User: I want to learn what makes a nanobody better against one target, edit by edit. The target is an antibiotic biosynthesis monooxygenase from an Acidobacteriota bacterium (possibly one domain of it): MKDEPNIARLWTGQTTHQEAEAYYRHVREKVIPKLKEIEGHKAAYVLCRPIGERIEFLVMTVWDSMTSIRKFAGAEAERAVVAPEAKAVLFSFDEFVRHYEILS
The starting nanobody is: QVQLQESGGGLVQPGGSLRLSCAASGSITILSLRGWYRQPPGKQREWVATIFGDGETYYADSVKGRFAISRDNAKNTVYLQMNDLKPEDTAVYYCNALGVLFSSWGQGTQVTVSS

Predicted structure:
Amino acid sequence: MKDEPNIARLWTGQTTHQEAEAYYRHVREKVIPKLKEIEGHKAAYVLCRPIGERIEFLVMTVWDSMTSIRKFAGAEAERAVVAPEAKAVLFSFDEFVRHYEILS
Amino acid sequence: QVQLQESGGGLVQPGGSLRLSCAASGSITILSLRGWYRQPPGKQREWVATIFGDGETYYADSVKGRFAISRDNAKNTVYLQMNDLKPEDTAVYYCNALGVLFSSWGQGTQVTVSS
């Protein structure tokens, strides 16, 4: 068994209904494939829910360590990695993410 | 993979009504968001209406009060009831859902509102 737990990295952002498709397409076509190339990346989940006239996306990525996360996010791992294409379609978003140890 | 098929379009006079259907096949359990979009002549595709898994509905301002989105889970079908149609509603109408490959927008169904 692994001696240390995997790490979940959680980020949220919101779009309008108009921009939700473009945002999700960006994540599916650009973000997720890039993550799969990083050693230590284990999984990605894209969750959504309505918030009034907007849609909130929660992107949860799973990694084997903070070291692996830093390969993606750099030394300031708590800062969100948000591409210009995503910023163009987001209504609002987290500038900082949260990391959690996965216990079960 | 989920496949979506639009139908129900046609030619109608201003003030008329149409009901569009979007039938889904494949793994419906990966769909949590279904929507209608339209592309007017010479313009970009624009959002029309969304229905969530719990039945909540949302509409673009231009169609509120005239259009109603609904679904029949037993048939894996989403509907768009369009009432009081206006010439500016003329467009190819598409359905879509998050989680489906968007490079495969369907052919859509043409709605033409002409006096």
How does the starting design sit?

Advisor: Numbering simply runs along each chain. In the modelled pose, CDR2 covers one side of the site: T50 hydrogen-bonds to target H17, F52 lies on target R49, P50 and I55, and Y58 touches target H17, P50 and G52. L33 in CDR1 also meets target I55. CDR3 faces a target helix, with L98 on Y24 and F57, L101 on R28, and F102 on E21, Y24, R25 and R28. Framework W47 rests on target H17 and Q18, and W105 on target E21. Structures and binding effects here are all computed, by scoring interfaces that a model generated, and none is measured.

User: Start with Y58Q. Which direction does predicted binding move?

Advisor: Downward, by a large margin, so the starting design remains the best. Y58 in CDR2 lies against target H17, P50 and G52. With Q58, the model finds no dependable placement. Glutamine is polar and lacks an aromatic ring, which probably suits the proline and histidine less well.

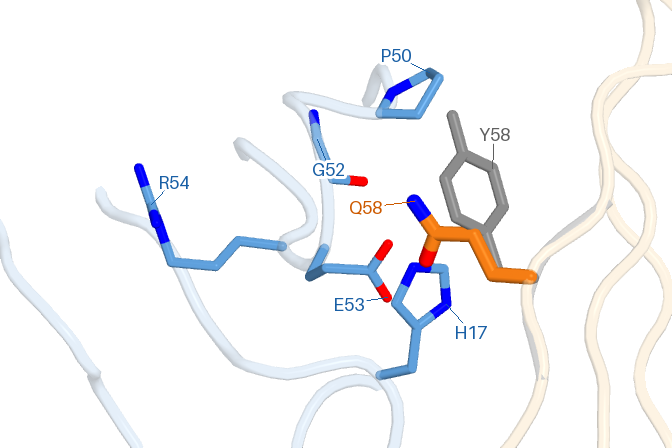
Y58Q laid onto the earlier pose, with the old side chain in gray, the new one in orange and target H17, P50, G52, E53 and R54 in blue. Each close-up shows one of several predicted models, with close polar atoms joined by dashes; the text goes by what most predictions agree on, which may be fewer bonds.

User: How does the variant with L33H and S103G fare against the target, compared with the best design so far?

Advisor: Much worse, by prediction, and the best is unchanged. L33 in CDR1 packs against target I55, while S103 in CDR3 has no steady contact to lose. The variant has no reliable pose. Histidine's greater polarity may suit isoleucine poorly, but the edits came together, so the blame can't be assigned.

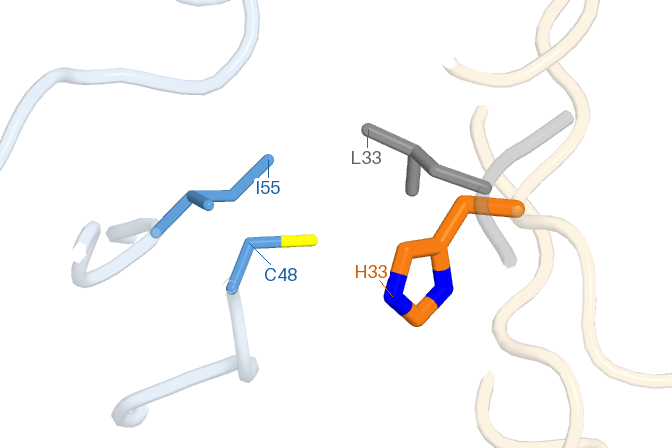
L33H laid onto the earlier pose, near target C48 and I55.

User: If F52Y and G99A were made together, would you call the result a stronger or weaker binder?

Advisor: Weaker, and far so, in the model's ranking; the best stays put. F52 in CDR2 covers target R49, P50 and I55, and G99 in CDR3 only grazes target Y24. Neither new residue gets a trustworthy position. Tyrosine's added hydroxyl may fit this largely apolar patch badly, though the pair doesn't separate the two effects.

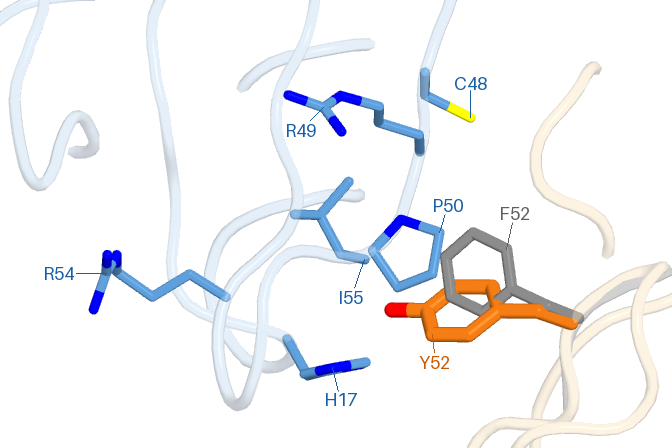
F52Y laid onto the earlier pose, with target H17, C48, R49, P50, R54 and I55.

User: Back to position 58, with Y58D. Where does predicted binding go?

Advisor: Down, again by a lot, and the best is kept. The ring that met target H17, P50 and G52 gives way to a short, charged side chain, and the modelled pose can't be trusted. Losing aromatic surface is a likely reason, as it was for glutamine.

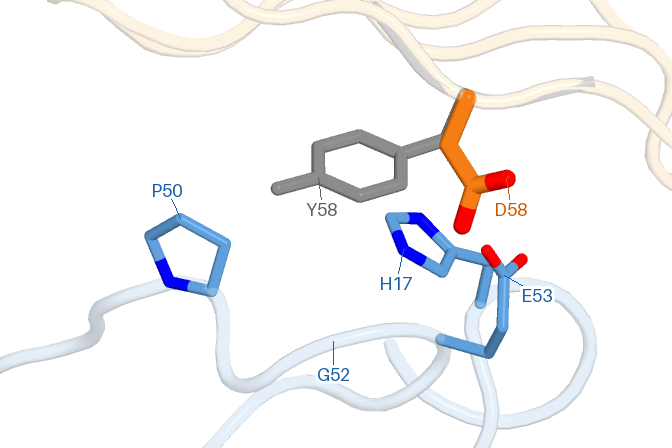
Y58D laid onto the earlier pose, with target H17, P50, G52 and E53.

User: Next, G99A with L101G. How does this variant compare with the best design so far?

Advisor: It is predicted to fare better, and it becomes the new best. Both residues are in CDR3. A99 lightly touches target Y24 and R28, where G99 grazed only Y24. L101 packed on target R28, and G101 merely brushes it. An apolar leucine may gain little beside a charged arginine, but the pair shares the credit.

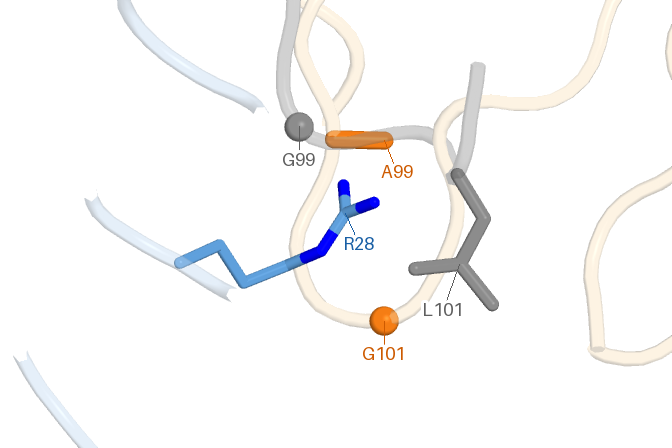
L101G and G99A, with the old binder laid onto the new pose, near target R28.

User: On that design, is A99K a stronger or weaker binder?

Advisor: Weaker, according to the prediction, so A99 stays. Alanine makes light contact with target Y24 and R28. K99 gains a hydrogen bond from its backbone to target R28, yet that doesn't rescue the ranking. Placing a positive charge near another one is a plausible cost.

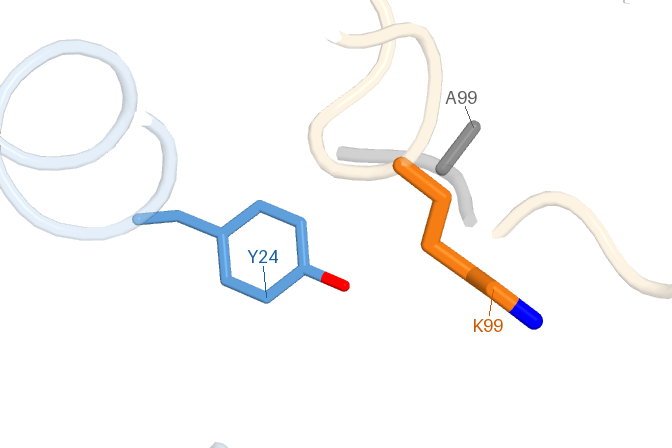
A99K, with target Y24.

User: Which way does L98N move predicted binding?

Advisor: Sharply downward, leaving the best as it was. L98 in CDR3 now packs on target E21, Y24 and F57. N98 has no pose the model is confident in. This edit stands alone, so the result points to position 98 itself, probably because a polar amide replaces an apolar side chain against two aromatic rings.

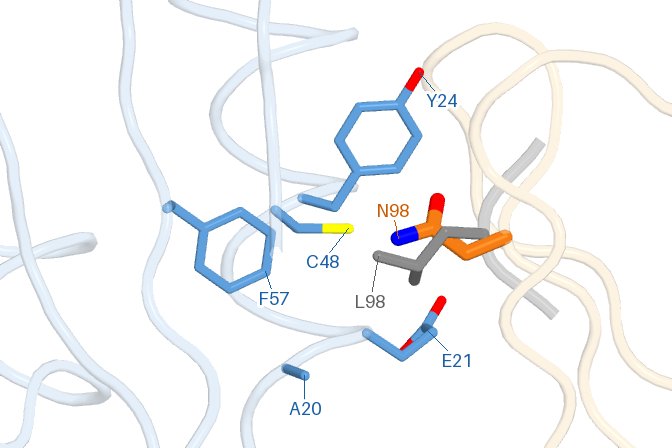
L98N laid onto the earlier pose, with target A20, E21, Y24, C48 and F57.

User: How does the variant with N96G and F102W fare, set against the best design so far?

Advisor: Worse, by prediction, and neither edit is kept. In CDR3, N96 lightly touched target E21, and G96 has no steady contact. F102 only brushed target R28, whereas W102 packs on target E21 and hydrogen-bonds to it. F52 also reaches target H17, and L98 reaches A20. The contacts look richer, so they don't explain the drop.

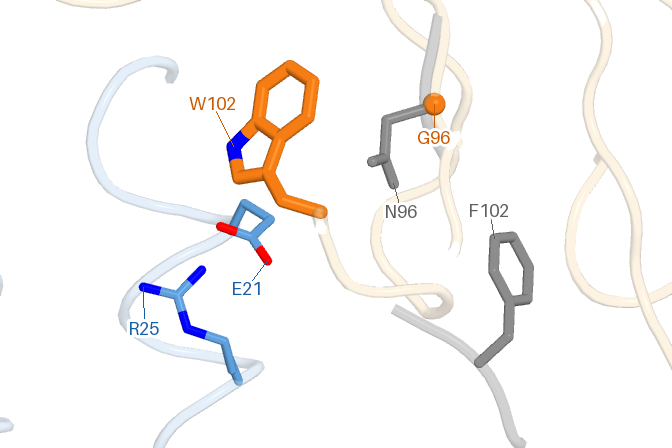
F102W and N96G, with the old binder laid onto the new pose, near target E21 and R25.

User: Would V100R give a stronger or a weaker binder?

Advisor: Stronger, in the model's view, and R100 is carried forward. Both V100 and R100 in CDR3 touch target Y24 only lightly. The visible gains are nearby: Y37 hydrogen-bonds to the backbone of target H17, and the backbones of A99 and G101 each hydrogen-bond to target Y24. The longer, charged side chain may favor this arrangement more than it grips the target itself.

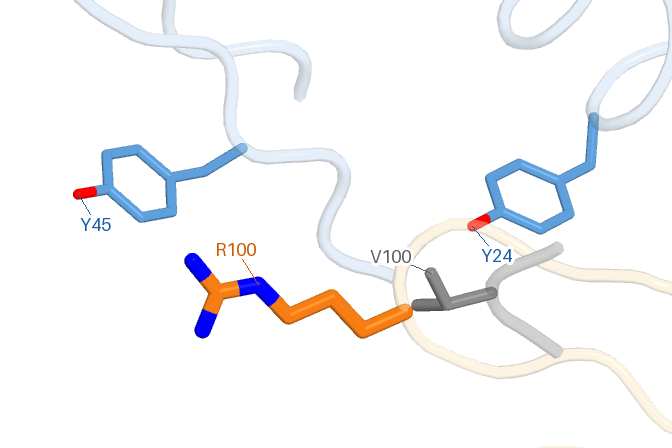
V100R, with target Y24 and Y45.

User: Take L98F and S103N together. Which direction does predicted binding take?

Advisor: Downward, and steeply; the best doesn't change. L98 packs on target E21 and Y24. S103 in CDR3, idle at the start, now hydrogen-bonds to target E21 and R28 and packs on Y24. The variant has no credible pose. Both new side chains are larger and may crowd the site, but the edits can't be judged separately.

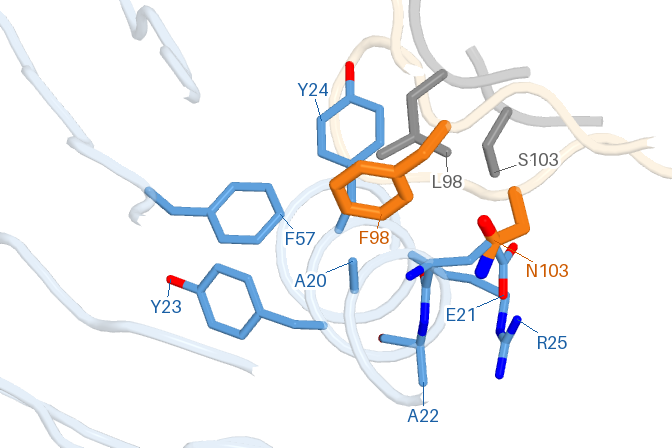
L98F and S103N laid onto the earlier pose, with target A20, E21, A22, Y23, Y24, R25 and F57.

User: And L33P with S103T: how does that compare with the best design so far?

Advisor: It compares very poorly, the model predicts, so both edits are dropped. L33 sits lightly on target C48 and I55, and S103 holds target E21, R28 and Y24. Neither replacement is placed with any confidence. Proline is apolar but rigid, which may disturb CDR1. Threonine keeps the hydroxyl but adds bulk, so either edit could be at fault.

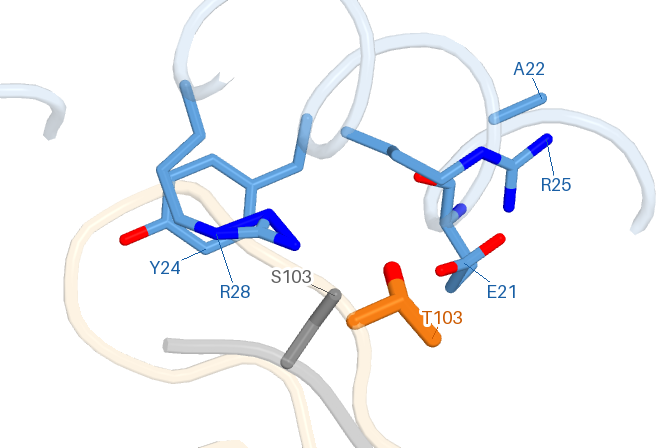
S103T laid onto the earlier pose, with target E21, A22, Y24, R25 and R28.

User: If Y58F and F102W were made, would the result be stronger or weaker?

Advisor: Stronger, by prediction, and this pair becomes the new best. F58 keeps the packing on target H17 and P50 that Y58 had, and W102 grazes target Y24 and R28 just as F102 did. The listed contacts therefore don't explain the gain. Both edits do keep an aromatic ring in place, and they share the credit.

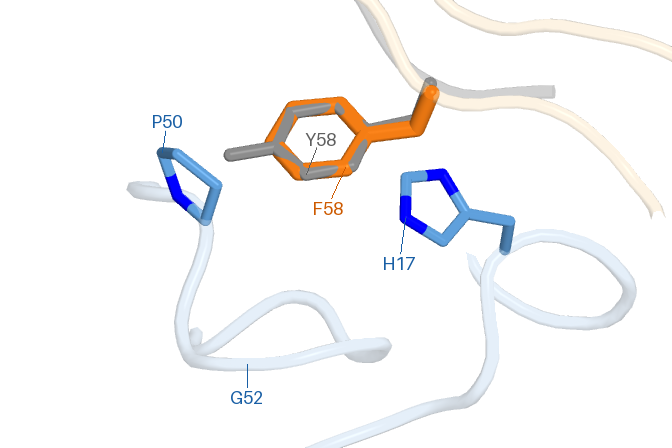
Y58F, with target H17, P50 and G52.

User: Where does predicted binding head with G101Y and S103D?

Advisor: Down, by a wide margin, and the best is retained. The backbone of G101 hydrogen-bonds to target Y24, and S103 hydrogen-bonds to target E21 and R28. The model can't place the new pair reliably. Aspartate's negative charge beside E21 is one possible problem and tyrosine's bulk another.

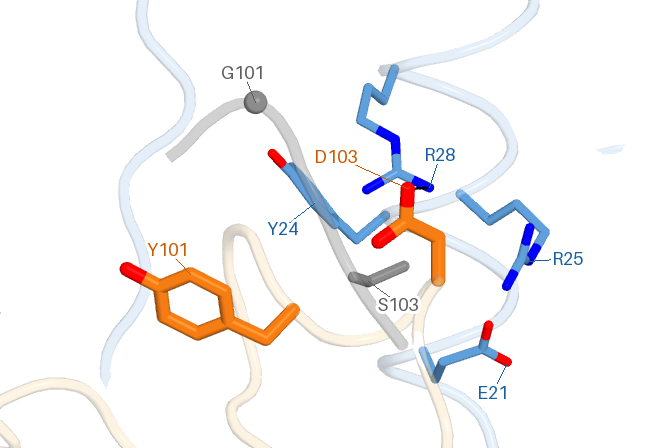
S103D and G101Y, with target E21, Y24, R25 and R28.

User: What about undoing an earlier edit, with R100V? How does it fare against the best design so far?

Advisor: Far worse, in the computed ranking, so R100 stays. V100 still makes light contact, with target Y24 and R28. What disappears is the hydrogen bond from Y37 to the backbone of target H17 and the one from S103 to R28. Arginine's value here seems to come largely through its neighbors.

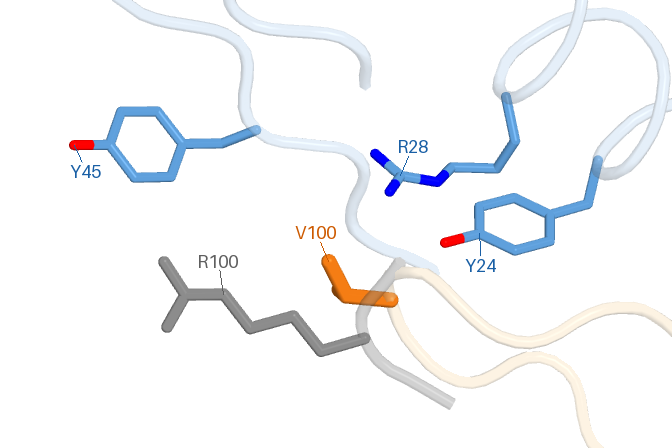
R100V, with target Y24, R28 and Y45.

User: Is L98K with R100K a stronger or weaker binder?

Advisor: Much weaker, the prediction says, and the best holds. L98 packs on target E21 and Y24, while R100 only skims Y24. No confident placement emerges for either lysine. R100K keeps the positive charge, so the charge newly put at 98 may hurt more, but the pair leaves that open.

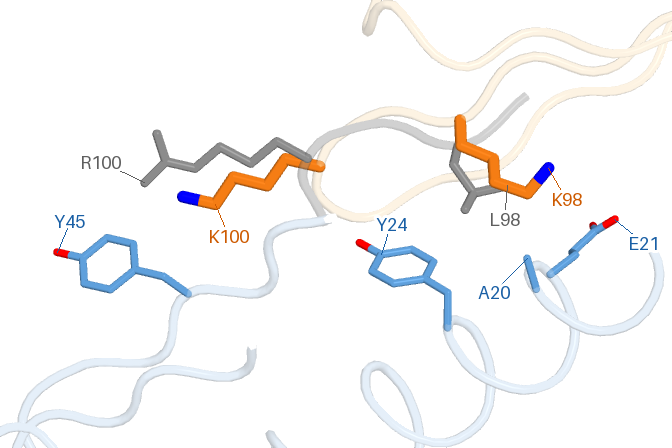
L98K and R100K, with target A20, E21, Y24 and Y45.

User: Now L98Y with R100K. Which way does predicted binding go?

Advisor: Downward, and neither edit is adopted. Y98 still packs on target E21 and Y24 and adds hydrogen bonds to the backbone of A20 and E21. K100, however, has no steady contact, and L33 loses its packing on target I55. Tyrosine's extra size may shift the fit, though the edits are not tested apart.

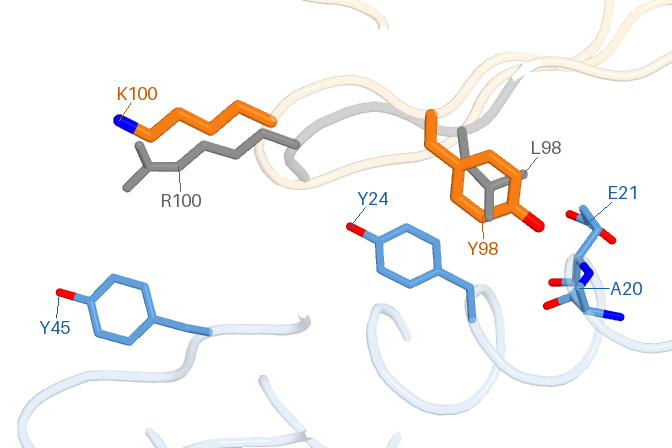
L98Y and R100K, with target A20, E21, Y24 and Y45.

User: How does G101E fare beside the best design so far?

Advisor: About equally, by prediction, so the best is left as it is. E101 has no steady contact, and G101's backbone bond to target Y24 is gone. S103 loses its hydrogen bonds to target E21 and R28. In return, L98 reaches target A20, and the backbones of R100 and A99 bond to Y24 and R28. These gains and losses may roughly cancel.

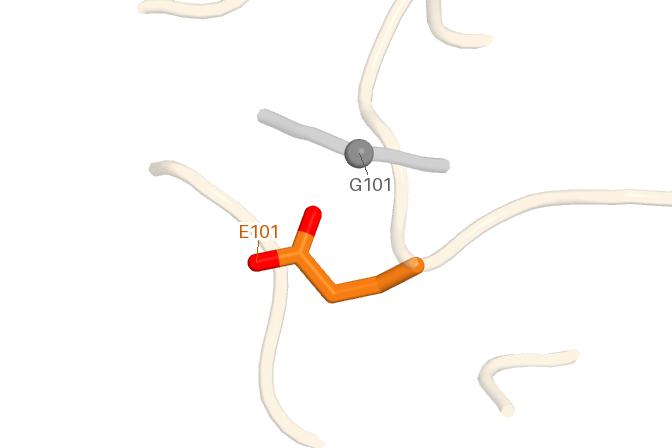
G101E, with the old binder laid onto the new pose and no target residue close enough to draw.

User: Which design is best overall?

Advisor: The one carrying Y58F, G99A, V100R, L101G and F102W, which is predicted to bind far better than the start: QVQLQESGGGLVQPGGSLRLSCAASGSITILSLRGWYRQPPGKQREWVATIFGDGETFYADSVKGRFAISRDNAKNTVYLQMNDLKPEDTAVYYCNALARGWSSWGQGTQVTVSS

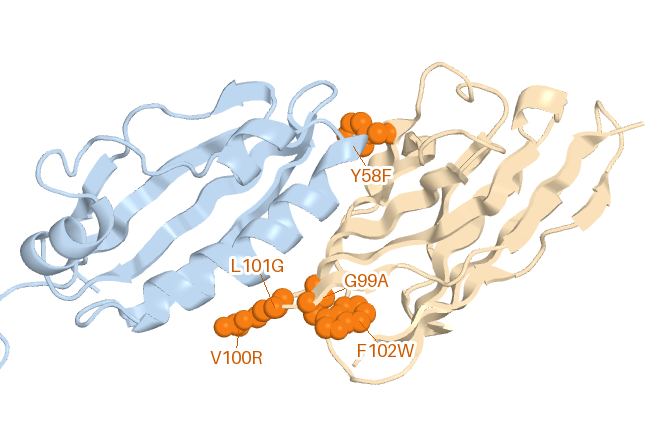
The whole final complex, with the target in pale blue, the binder in pale orange and the side chains that differ from the start as orange spheres.

User: So what does this target want from a binder?

Advisor: The predictions favor an apolar, partly aromatic surface over target H17, P50 and I55, joined to a compact CDR3 against the helix holding E21, Y24 and R28.

At 58, keep an aromatic ring: tyrosine and phenylalanine both hold the site, while glutamine and aspartate each fail alone. At 98, keep leucine. Asparagine fails alone, and phenylalanine, lysine and tyrosine all appear in losing pairs. Leucine at 33 and phenylalanine at 52 also look worth keeping, though their replacements were only tried in pairs.

Arginine at 100 has the clearest support, since adding it helps and removing it hurts. Lysine is no proven substitute. At 99, stay small and avoid lysine. Glycine at 101 works and glutamate matches it, while tyrosine lost only in a pair. Serine at 103 can bond to both E21 and R28, and every replacement sat in a losing pair, so keeping it is the cautious choice. Tryptophan at 102 is unsettled, having been in one losing pair and one winning pair.

T50, W47, Y37 and W105 also contact the target in the final model, but no edit tested them. Above all, avoid putting polar or charged side chains where 58 and 98 pack, and don't judge a variant by its contacts alone.